Mutating a nanobody against a YbaK/EbsC family protein

The target is a YbaK/EbsC family protein from Weissella confusa. The site considered here combines helical surface, a short stretch of strand and nearby loops.

Target sequence: MIAGYAGTRTKTLLLNNSNKTEYYLVVMSDNVRLDLKKFQSTVQSTRLSMASPERLKIKLGVTPGSVSIFGLLNNVDHDVHVYFDEQIVSTETLVFHPNDNTQTWFIKTGDVMKFVQEMGFEPNVVAL

Starting nanobody sequence: QVQLVETGGGLVQPGGSLKLSCAASGSISSGNITGWYRQAPGKQRELVATMVRKVVLYSEDSVKGRFTISRDNAKNTVYLQMNSLKPEDTAVYYCNANDFGRDGPDYWGQGTQVTVSS

Predicted starting complex, target first:
Amino acid sequence: MIAGYAGTRTKTLLLNNSNKTEYYLVVMSDNVRLDLKKFQSTVQSTRLSMASPERLKIKLGVTPGSVSIFGLLNNVDHDVHVYFDEQIVSTETLVFHPNDNTQTWFIKTGDVMKFVQEMGFEPNVVAL
Amino acid sequence: QVQLVETGGGLVQPGGSLKLSCAASGSISSGNITGWYRQAPGKQRELVATMVRKVVLYSEDSVKGRFTISRDNAKNTVYLQMNSLKPEDTAVYYCNANDFGRDGPDYWGQGTQVTVSS
């Protein structure tokens, strides 16, 4: 699938706090596991958990397995806080699988940041 | 209900240019992502270029230097200007409108053939 292409493969997770008043979209390398306790400390949040399929549909208009930054088009409340792992931001090209798992998008990291900003969100960069 | 119609395909020699048009009939939401995909024989359909408001995302560096996506909102039309065409650009080119899973469907056109003869 990725033969002849260069890029950093990513995964995207949506997290929420227990009372579902704050949401965090985390973009990171697909071969690294998110340390929830470290992330909670970094963003100074109470306990966080993975968003349910219902929350994914409501906030991003997506299903499990198709979560991506492109779902931000559907976040009309602008209550999703966007975070990128600094390790992937230092690379030139990021790899996404948007709404169709048969499609792979190679997008320049700078263009990813512009997309997030154009949709009205702050692309926060942190150590995960 | 949205229908997309691609035009502008054809046969062109290597190094030539074509401008594809994707005209939408019906109402397209201002939040919809619109873009161009292509499918060469025996390959999966792949992204060529997409436009989200003012941001353009290209699939490959080689396309970015040769192809330009643009939009005319007054005509409800998206364009793909293709320059310096190569035989490997031969494919059916499809227009797509899509809001990434909001309760509307993806919209695809019927496609327009681009053939670059060596």
């Amino acid at each position: 699938m990725i033969a002849g292409y260069a890029g950093t493969r990513t995964k995207t997770l949506l997290l929420n706090n227990s009372n579902k008043t704050e949401y965090y979209l985390v973009v990171m390398s697909d071969n690294v596991r998110l340390d929830l306790k470290k992330f909670q400390s970094t963003v100074q949040s109470t306990r966080l958990s993975m968003a349910s399929p219902e929350r994914l549909k409501i906030k991003l208009g997506v299903t499990p397995g198709s979560v991506s930054i492109f779902g931000l088009l559907n976040n009309v409340d602008h209550d999703v806080h966007v975070y990128f792992d600094e390790q992937i931001v230092s690379t030139e090209t990021l790899v996404f699988h948007p709404n169709d798992n048969t499609q792979t998008w190679f997008i320049k990291t700078g263009d990813v940041m512009k997309f997030v900003q154009e949709m009205g969100f702050e692309p926060n960069v942190v150590a995960l | 209900q949205v229908q997309l119609v691609e035009t502008g395909g054809g046969l062109v020699q290597p190094g030539g240019s074509l401008k594809l048009s994707c005209a939408a009939s019906g109402s397209i939401s201002s939040g919809n992502i619109t873009g161009w995909y292509r499918q060469a024989p025996g390959k999966q359909r792949e992204l060529v270029a997409t436009m989200v408001r003012k941001v353009v995302l290209y699939s490959e560096d080689s396309v970015k230097g040769r192809f330009t996506i643009s939009r005319d909102n007054a005509k409800n039309t998206v364009y793909l200007q293709m320059n310096s065409l190569k035989p490997e650009d031969t494919a059916v080119y499809y227009c797509n409108a899509n809001d990434f899973g909001r309760d509307g469907p993806d919209y695809w056109g019927q496609g327009t053939q681009v053939t670059v003869s060596s």

Every structure and binding outcome below is computed, and none is measured. Numbering runs sequentially along each chain and follows no antibody scheme. CDR1, CDR2 and CDR3 are the nanobody's variable loops. Each variant is made from, and compared with, the best design so far, called the incumbent.

We begin with F100→V, which trades an aromatic ring in CDR3 for a small branched side chain. The starting design cannot be placed reliably on the target, so F100 has no assignable contacts. Carrying this mutation, the modelled complex appears about as stable as the incumbent's. Its placement remains uncertain, and we keep the starting design.

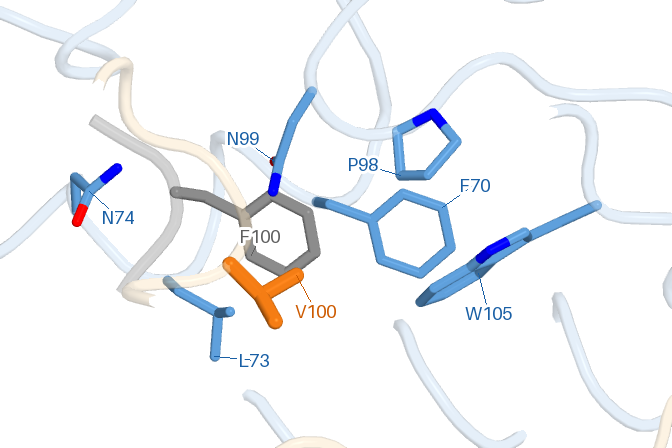
F100→V near target F70, L73 and W105, with the old side chain gray, the new one orange and target residues blue. Only one of the repeated predictions is pictured each time, with dashes for its possible hydrogen bonds; the text counts only contacts that most of the models share.

L57→H puts a polar ring in place of a CDR2 leucine whose partners are likewise unknown. If you make this mutation, predicted binding goes down. With no trustworthy pose before or after, contacts cannot tell us why.

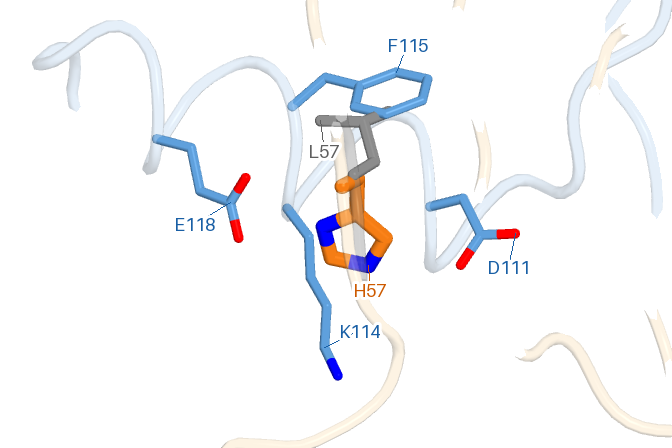
L57→H near target D111, K114, F115 and E118, with the old binder laid onto the new pose.

T50→E + V52→F + R102→M changes two CDR2 residues and one in CDR3, none with established contacts. All told, this variant is predicted to bind more weakly. It finds no dependable pose, and we cannot blame any one mutation.

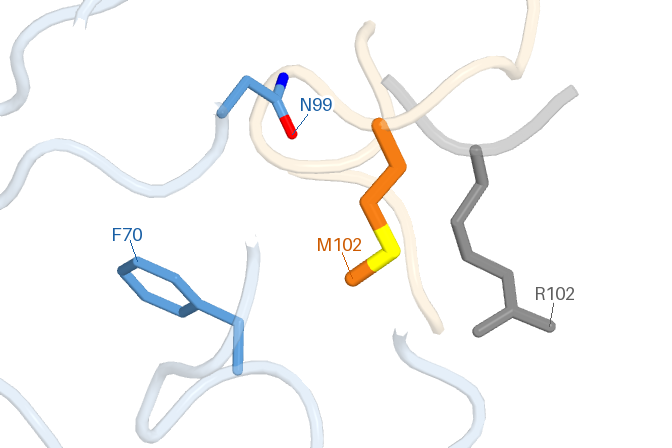
R102→M near target F70 and N99, with the old binder laid onto the new pose.

When it comes to V55→D, which brings a negative charge to a CDR2 position with no known partner, computed binding gets worse. The pose stays unresolved, so a penalty for burying the charge is only a guess.

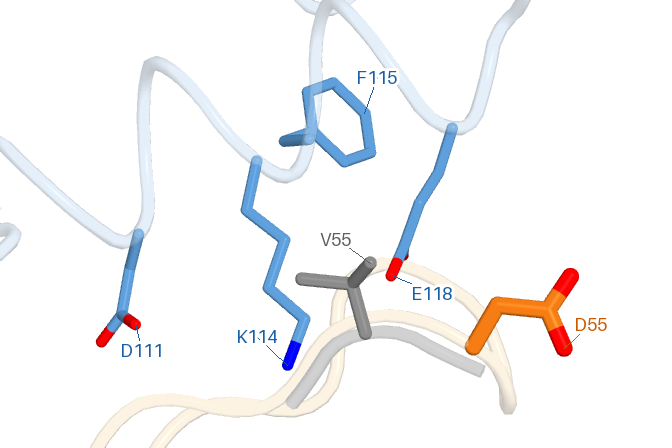
V55→D near target D111, K114, F115 and E118.

V52→I adds one carbon to a CDR2 valine whose contacts are also undefined. It is expected to improve binding. The nanobody now takes a definite pose, with I52 resting against target F70, L73 and F115. The longer side chain plausibly fills this hydrophobic patch better, shielding more of it from water. This variant becomes the incumbent.

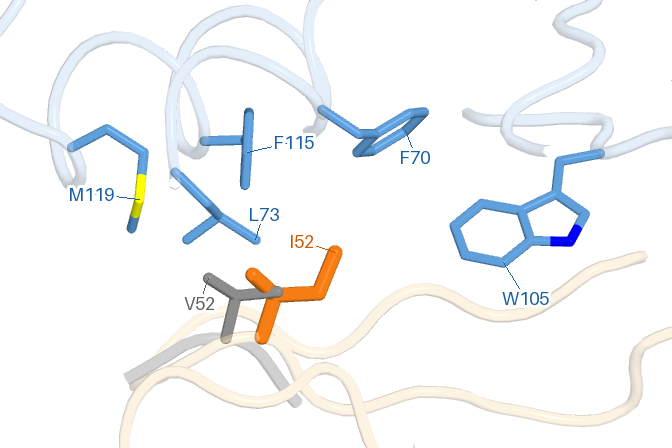
V52→I among target F70, L73, W105, F115 and M119.

L57→I moves the branch point of a side chain that lies against target F70, I107 and D111. With this mutation, the modelled complex appears less stable than the incumbent's, and the pose becomes uncertain again. Isoleucine branches closer to the backbone than leucine does, which may fit poorly in this arrangement.

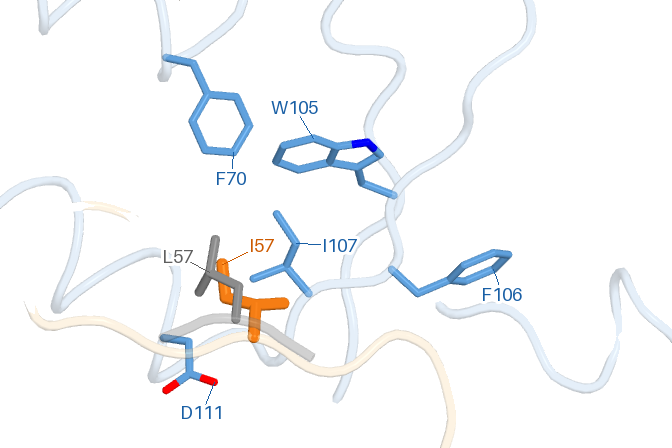
L57→I near target F70, W105, I107 and D111.

Y58→F removes the hydroxyl from a CDR2 tyrosine that only grazes target F106. If you make this mutation, predicted binding stays about level. F58 grazes the same residue, and binder K64 gains a salt bridge to target D111 without evident benefit. The incumbent stays.

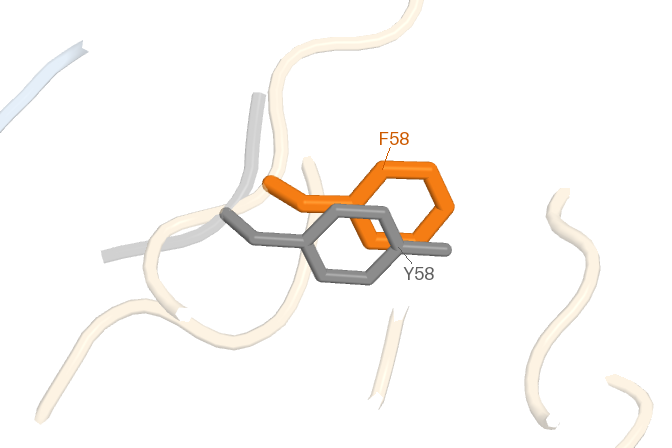
Y58→F, with no target residue close enough to draw.

Next comes S59→I + F100→T + R102→V. In the incumbent, S59 brushes target F106, F100 sits against target F70 and P98, and the R102 backbone hydrogen-bonds to that of target G61. All told, the variant is predicted to bind far more weakly. It has no reliable pose. Losing the CDR3 contacts may contribute, but the three effects cannot be separated.

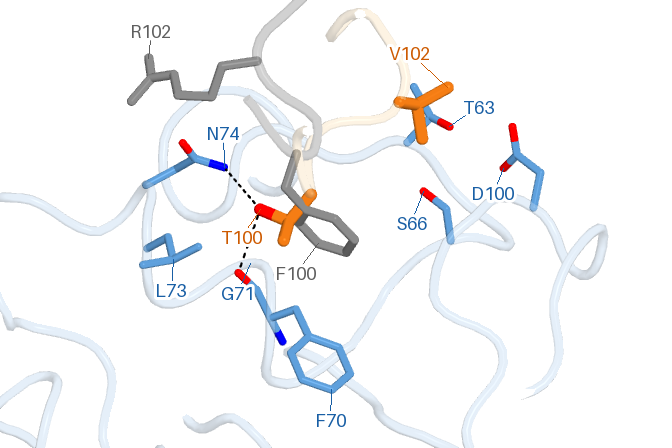
F100→T + R102→V near target T63, S66, F70 and N74.

Now for G101→L, at a CDR3 glycine in light contact with target G61 and N74: computed binding gets worse. The nanobody can no longer be placed with confidence. Perhaps the loop, as it sits in this incumbent, has trouble accommodating leucine.

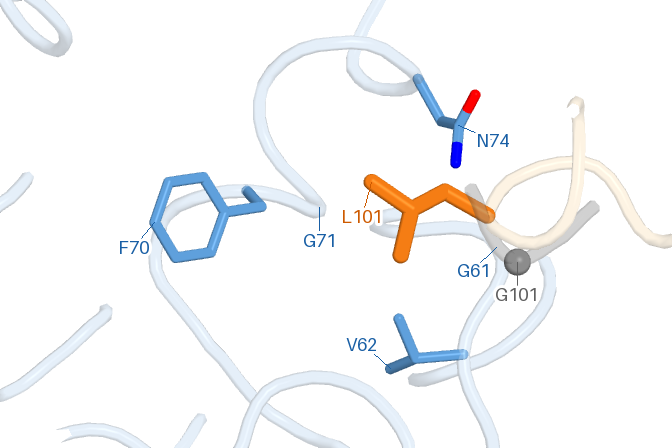
G101→L near target G61, V62, F70 and N74.

D99→K reverses the charge of a CDR3 residue that just reaches target N74. It is expected to improve binding, and is carried forward. K99 has no lasting target contact, while binder K64 gains a salt bridge to target D111. That bridge also appears with Y58→F, to no advantage, so the contacts do not readily explain the gain.

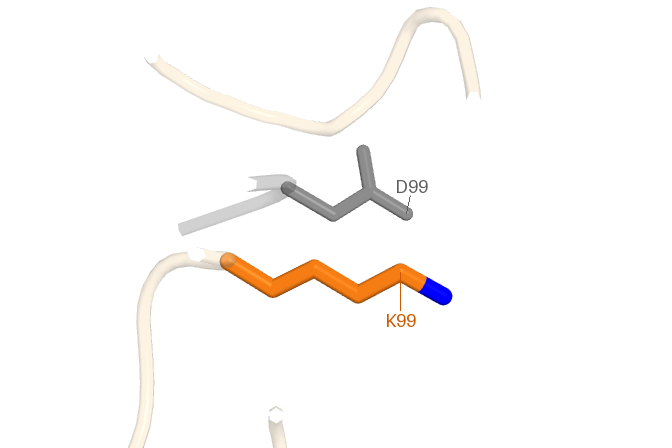
D99→K, with no target residue close enough to draw.

Y58→F returns on this new background, where the tyrosine skims target F106 and I107. Carrying it, the modelled complex appears less stable than the incumbent's. F58 skims the same residues, leaving no visible cause at the interface. Notice that one mutation can fare differently in nearly identical backgrounds.

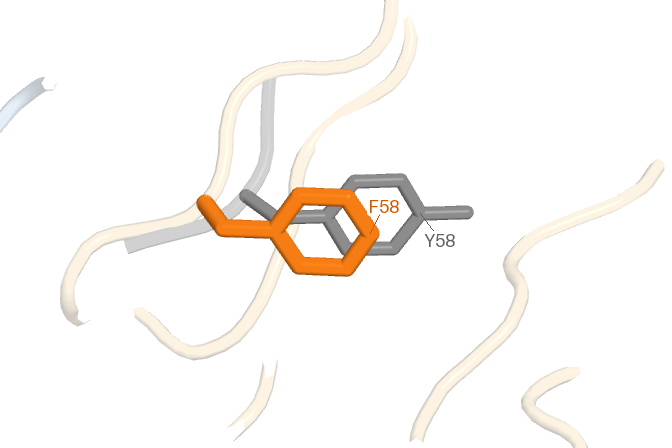
Y58→F, with no target residue within drawing range.

K54→F + F100→V + R102→A alters CDR2 and CDR3 together. K54 has no regular partner, F100 lies against target V62, F70, G71 and N99, and R102 both rests on and hydrogen-bonds to target T63. If you make these mutations, predicted binding goes up, and all three enter the incumbent. F54 settles against target K114, F115 and E118, V100 keeps target F70, and A102 merely brushes target S66.

The pose also shifts. Binder I33 and L57 take over from L47 and T50 on target W105, binder V55 reaches target F70, and binder Y37 stops packing against target Q103. The new ring at 54 is a tempting explanation, since it can cover both an aromatic neighbour and the carbon stems of charged side chains, but this variant does not isolate it.

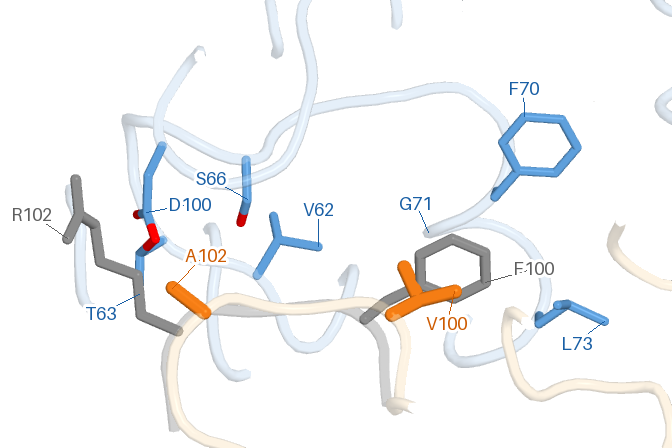
F100→V + R102→A near target V62, T63, S66 and F70.

V100→A trims the side chain that rests on target F70. This variant is predicted to bind more weakly. A100 only grazes target V62, and binder I52 loses target L73. A new backbone hydrogen bond from binder G101 to target T63 does not compensate. Alanine is probably too short to maintain the hydrophobic contact.

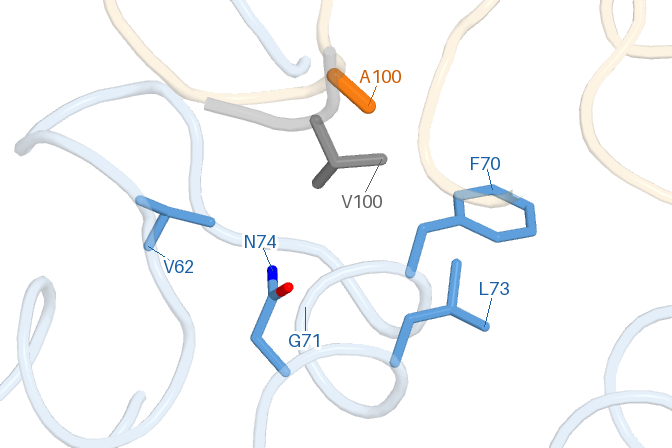
V100→A near target V62, F70, L73 and N74.

When it comes to F54→G, which removes the ring lying on target K114, F115 and E118, computed binding gets much worse. G54 holds no persistent contact, and the nanobody moves. Binder Y37, L47 and T50 engage target W105, but V55 loses target F70, and L57 loses both target W105 and its backbone hydrogen bond to target F106. This suggests that F54 anchors the pose, although glycine's flexibility may add to the damage.

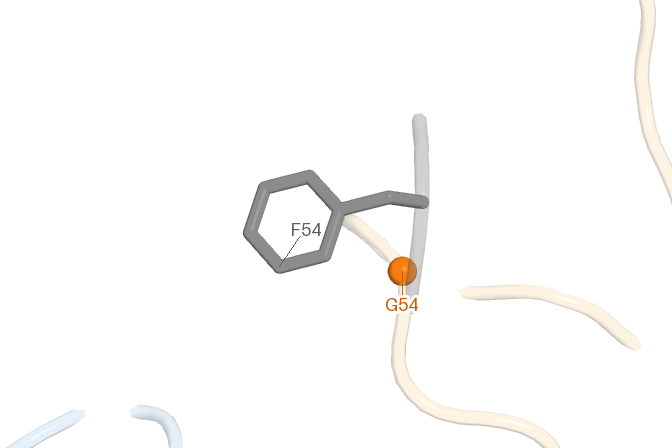
F54→G, with the old binder laid onto the new pose and no target residue near enough to draw.

G31→F adds a large ring where CDR1 lightly meets target L73. It is expected to weaken binding greatly. F31 finds no stable partner and the pose changes: binder N32, Y37 and L47 gain contacts, but I52 loses target L73 and F54 loses target K114 and F115. The ring may not fit here without dislodging CDR2.

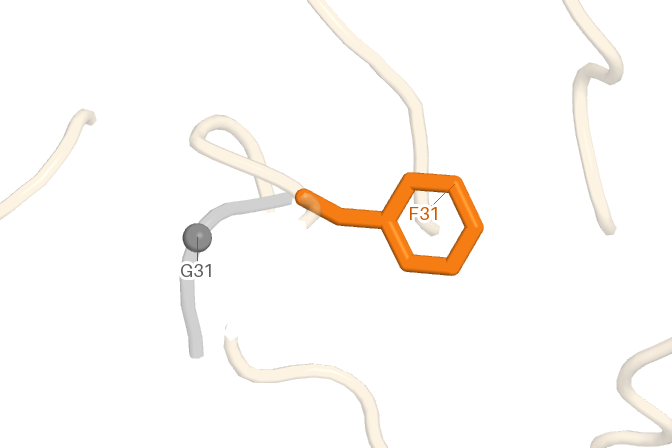
G31→F, with the old binder laid onto the new pose and no target residue near enough to draw.

L57→I comes up again, with the leucine now against target F70, W105 and I107 and backbone-bonded to target F106. With this mutation, the modelled complex appears more stable than the incumbent's, so it is kept. I57 retains the side-chain partners, the bond to target F106 passes to binder Y58, and V100 gains a backbone hydrogen bond to target N74. Binder I33 and I52 let go of target W105 and L73, respectively. The intervening pose shift probably explains why isoleucine suits a position where it earlier did harm.

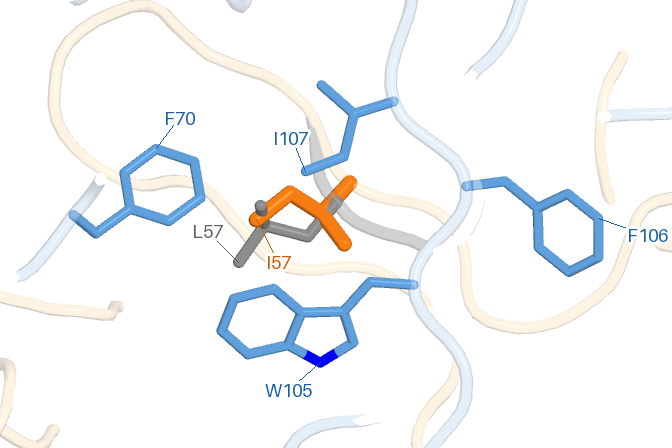
L57→I beside target F70, W105, F106 and I107.

G101→R places a long, charged side chain on a residue that brushes target G61. If you make this mutation, predicted binding stays roughly put. R101 only skims target K57, G61 and N74, while binder A102 gains target V62 and binder R53 loses target L73. These changes may cancel, and the present loop apparently does not require glycine. The incumbent is unchanged.

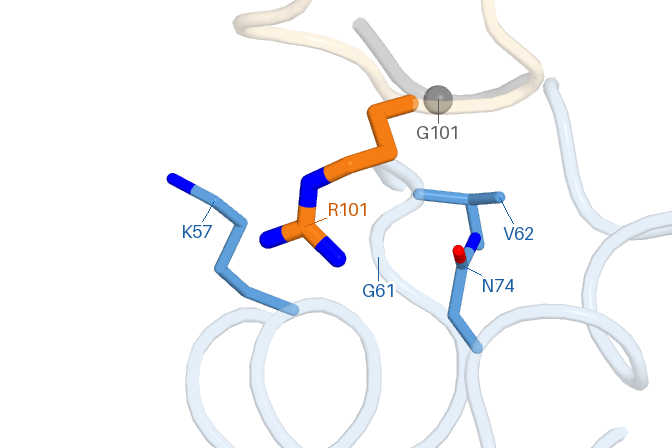
G101→R near target K57, G61, V62 and N74.

Y58→N swaps a ring for a small amide at the residue whose backbone hydrogen-bonds to target F106. All told, the variant is predicted to bind about the same, and it is not kept. N58 preserves the bond, as a main-chain interaction allows, which likely explains the tolerance. Binder I52 and F54 pick up target L73 and D111, respectively, while binder R53 loses target L73.

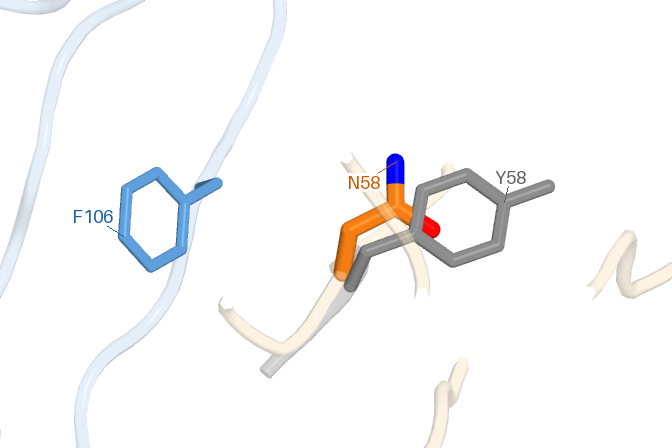
Y58→N beside target F106.

The best design overall carries V52→I + K54→F + L57→I + D99→K + F100→V + R102→A. It is predicted to bind far better than the start, with a confidently modelled interface.

Final nanobody sequence: QVQLVETGGGLVQPGGSLKLSCAASGSISSGNITGWYRQAPGKQRELVATMIRFVVIYSEDSVKGRFTISRDNAKNTVYLQMNSLKPEDTAVYYCNANKVGADGPDYWGQGTQVTVSS

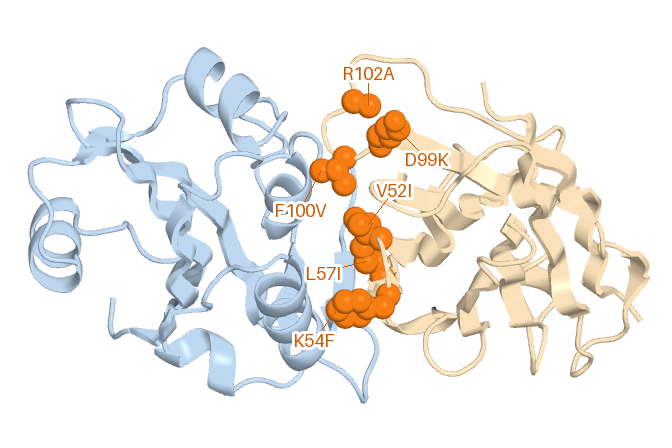
The whole final complex, with the target pale blue, the binder pale orange and side chains that differ from the start as orange spheres.

The predictions favor a binder that covers the hydrophobic surface around target F70, W105 and F115, mainly with CDR2. That means branched aliphatic side chains at binder 52, 55 and 57, an aromatic ring at 54 against target K114, F115 and E118, and a hydrophobic residue larger than alanine at 100. Binder R53 extends the cover to target L73 and M119. Polar contacts complete the interface: hydrogen bonds from binder Y37, Y58 and V100 to target Q103, F106 and N74, respectively, and a salt bridge from binder D103 to target K57. Of these, position 58 works through its backbone and accepts asparagine.

The predictions disfavor stripping the ring from binder 54, shrinking 100 to alanine and putting a bulky ring at 31. Less securely, since those variants lack reliable poses, they also disfavor aspartate at 55, histidine at 57 and leucine at 101. Finer choices, such as leucine or isoleucine at 57, appear to depend on how the rest of the nanobody sits.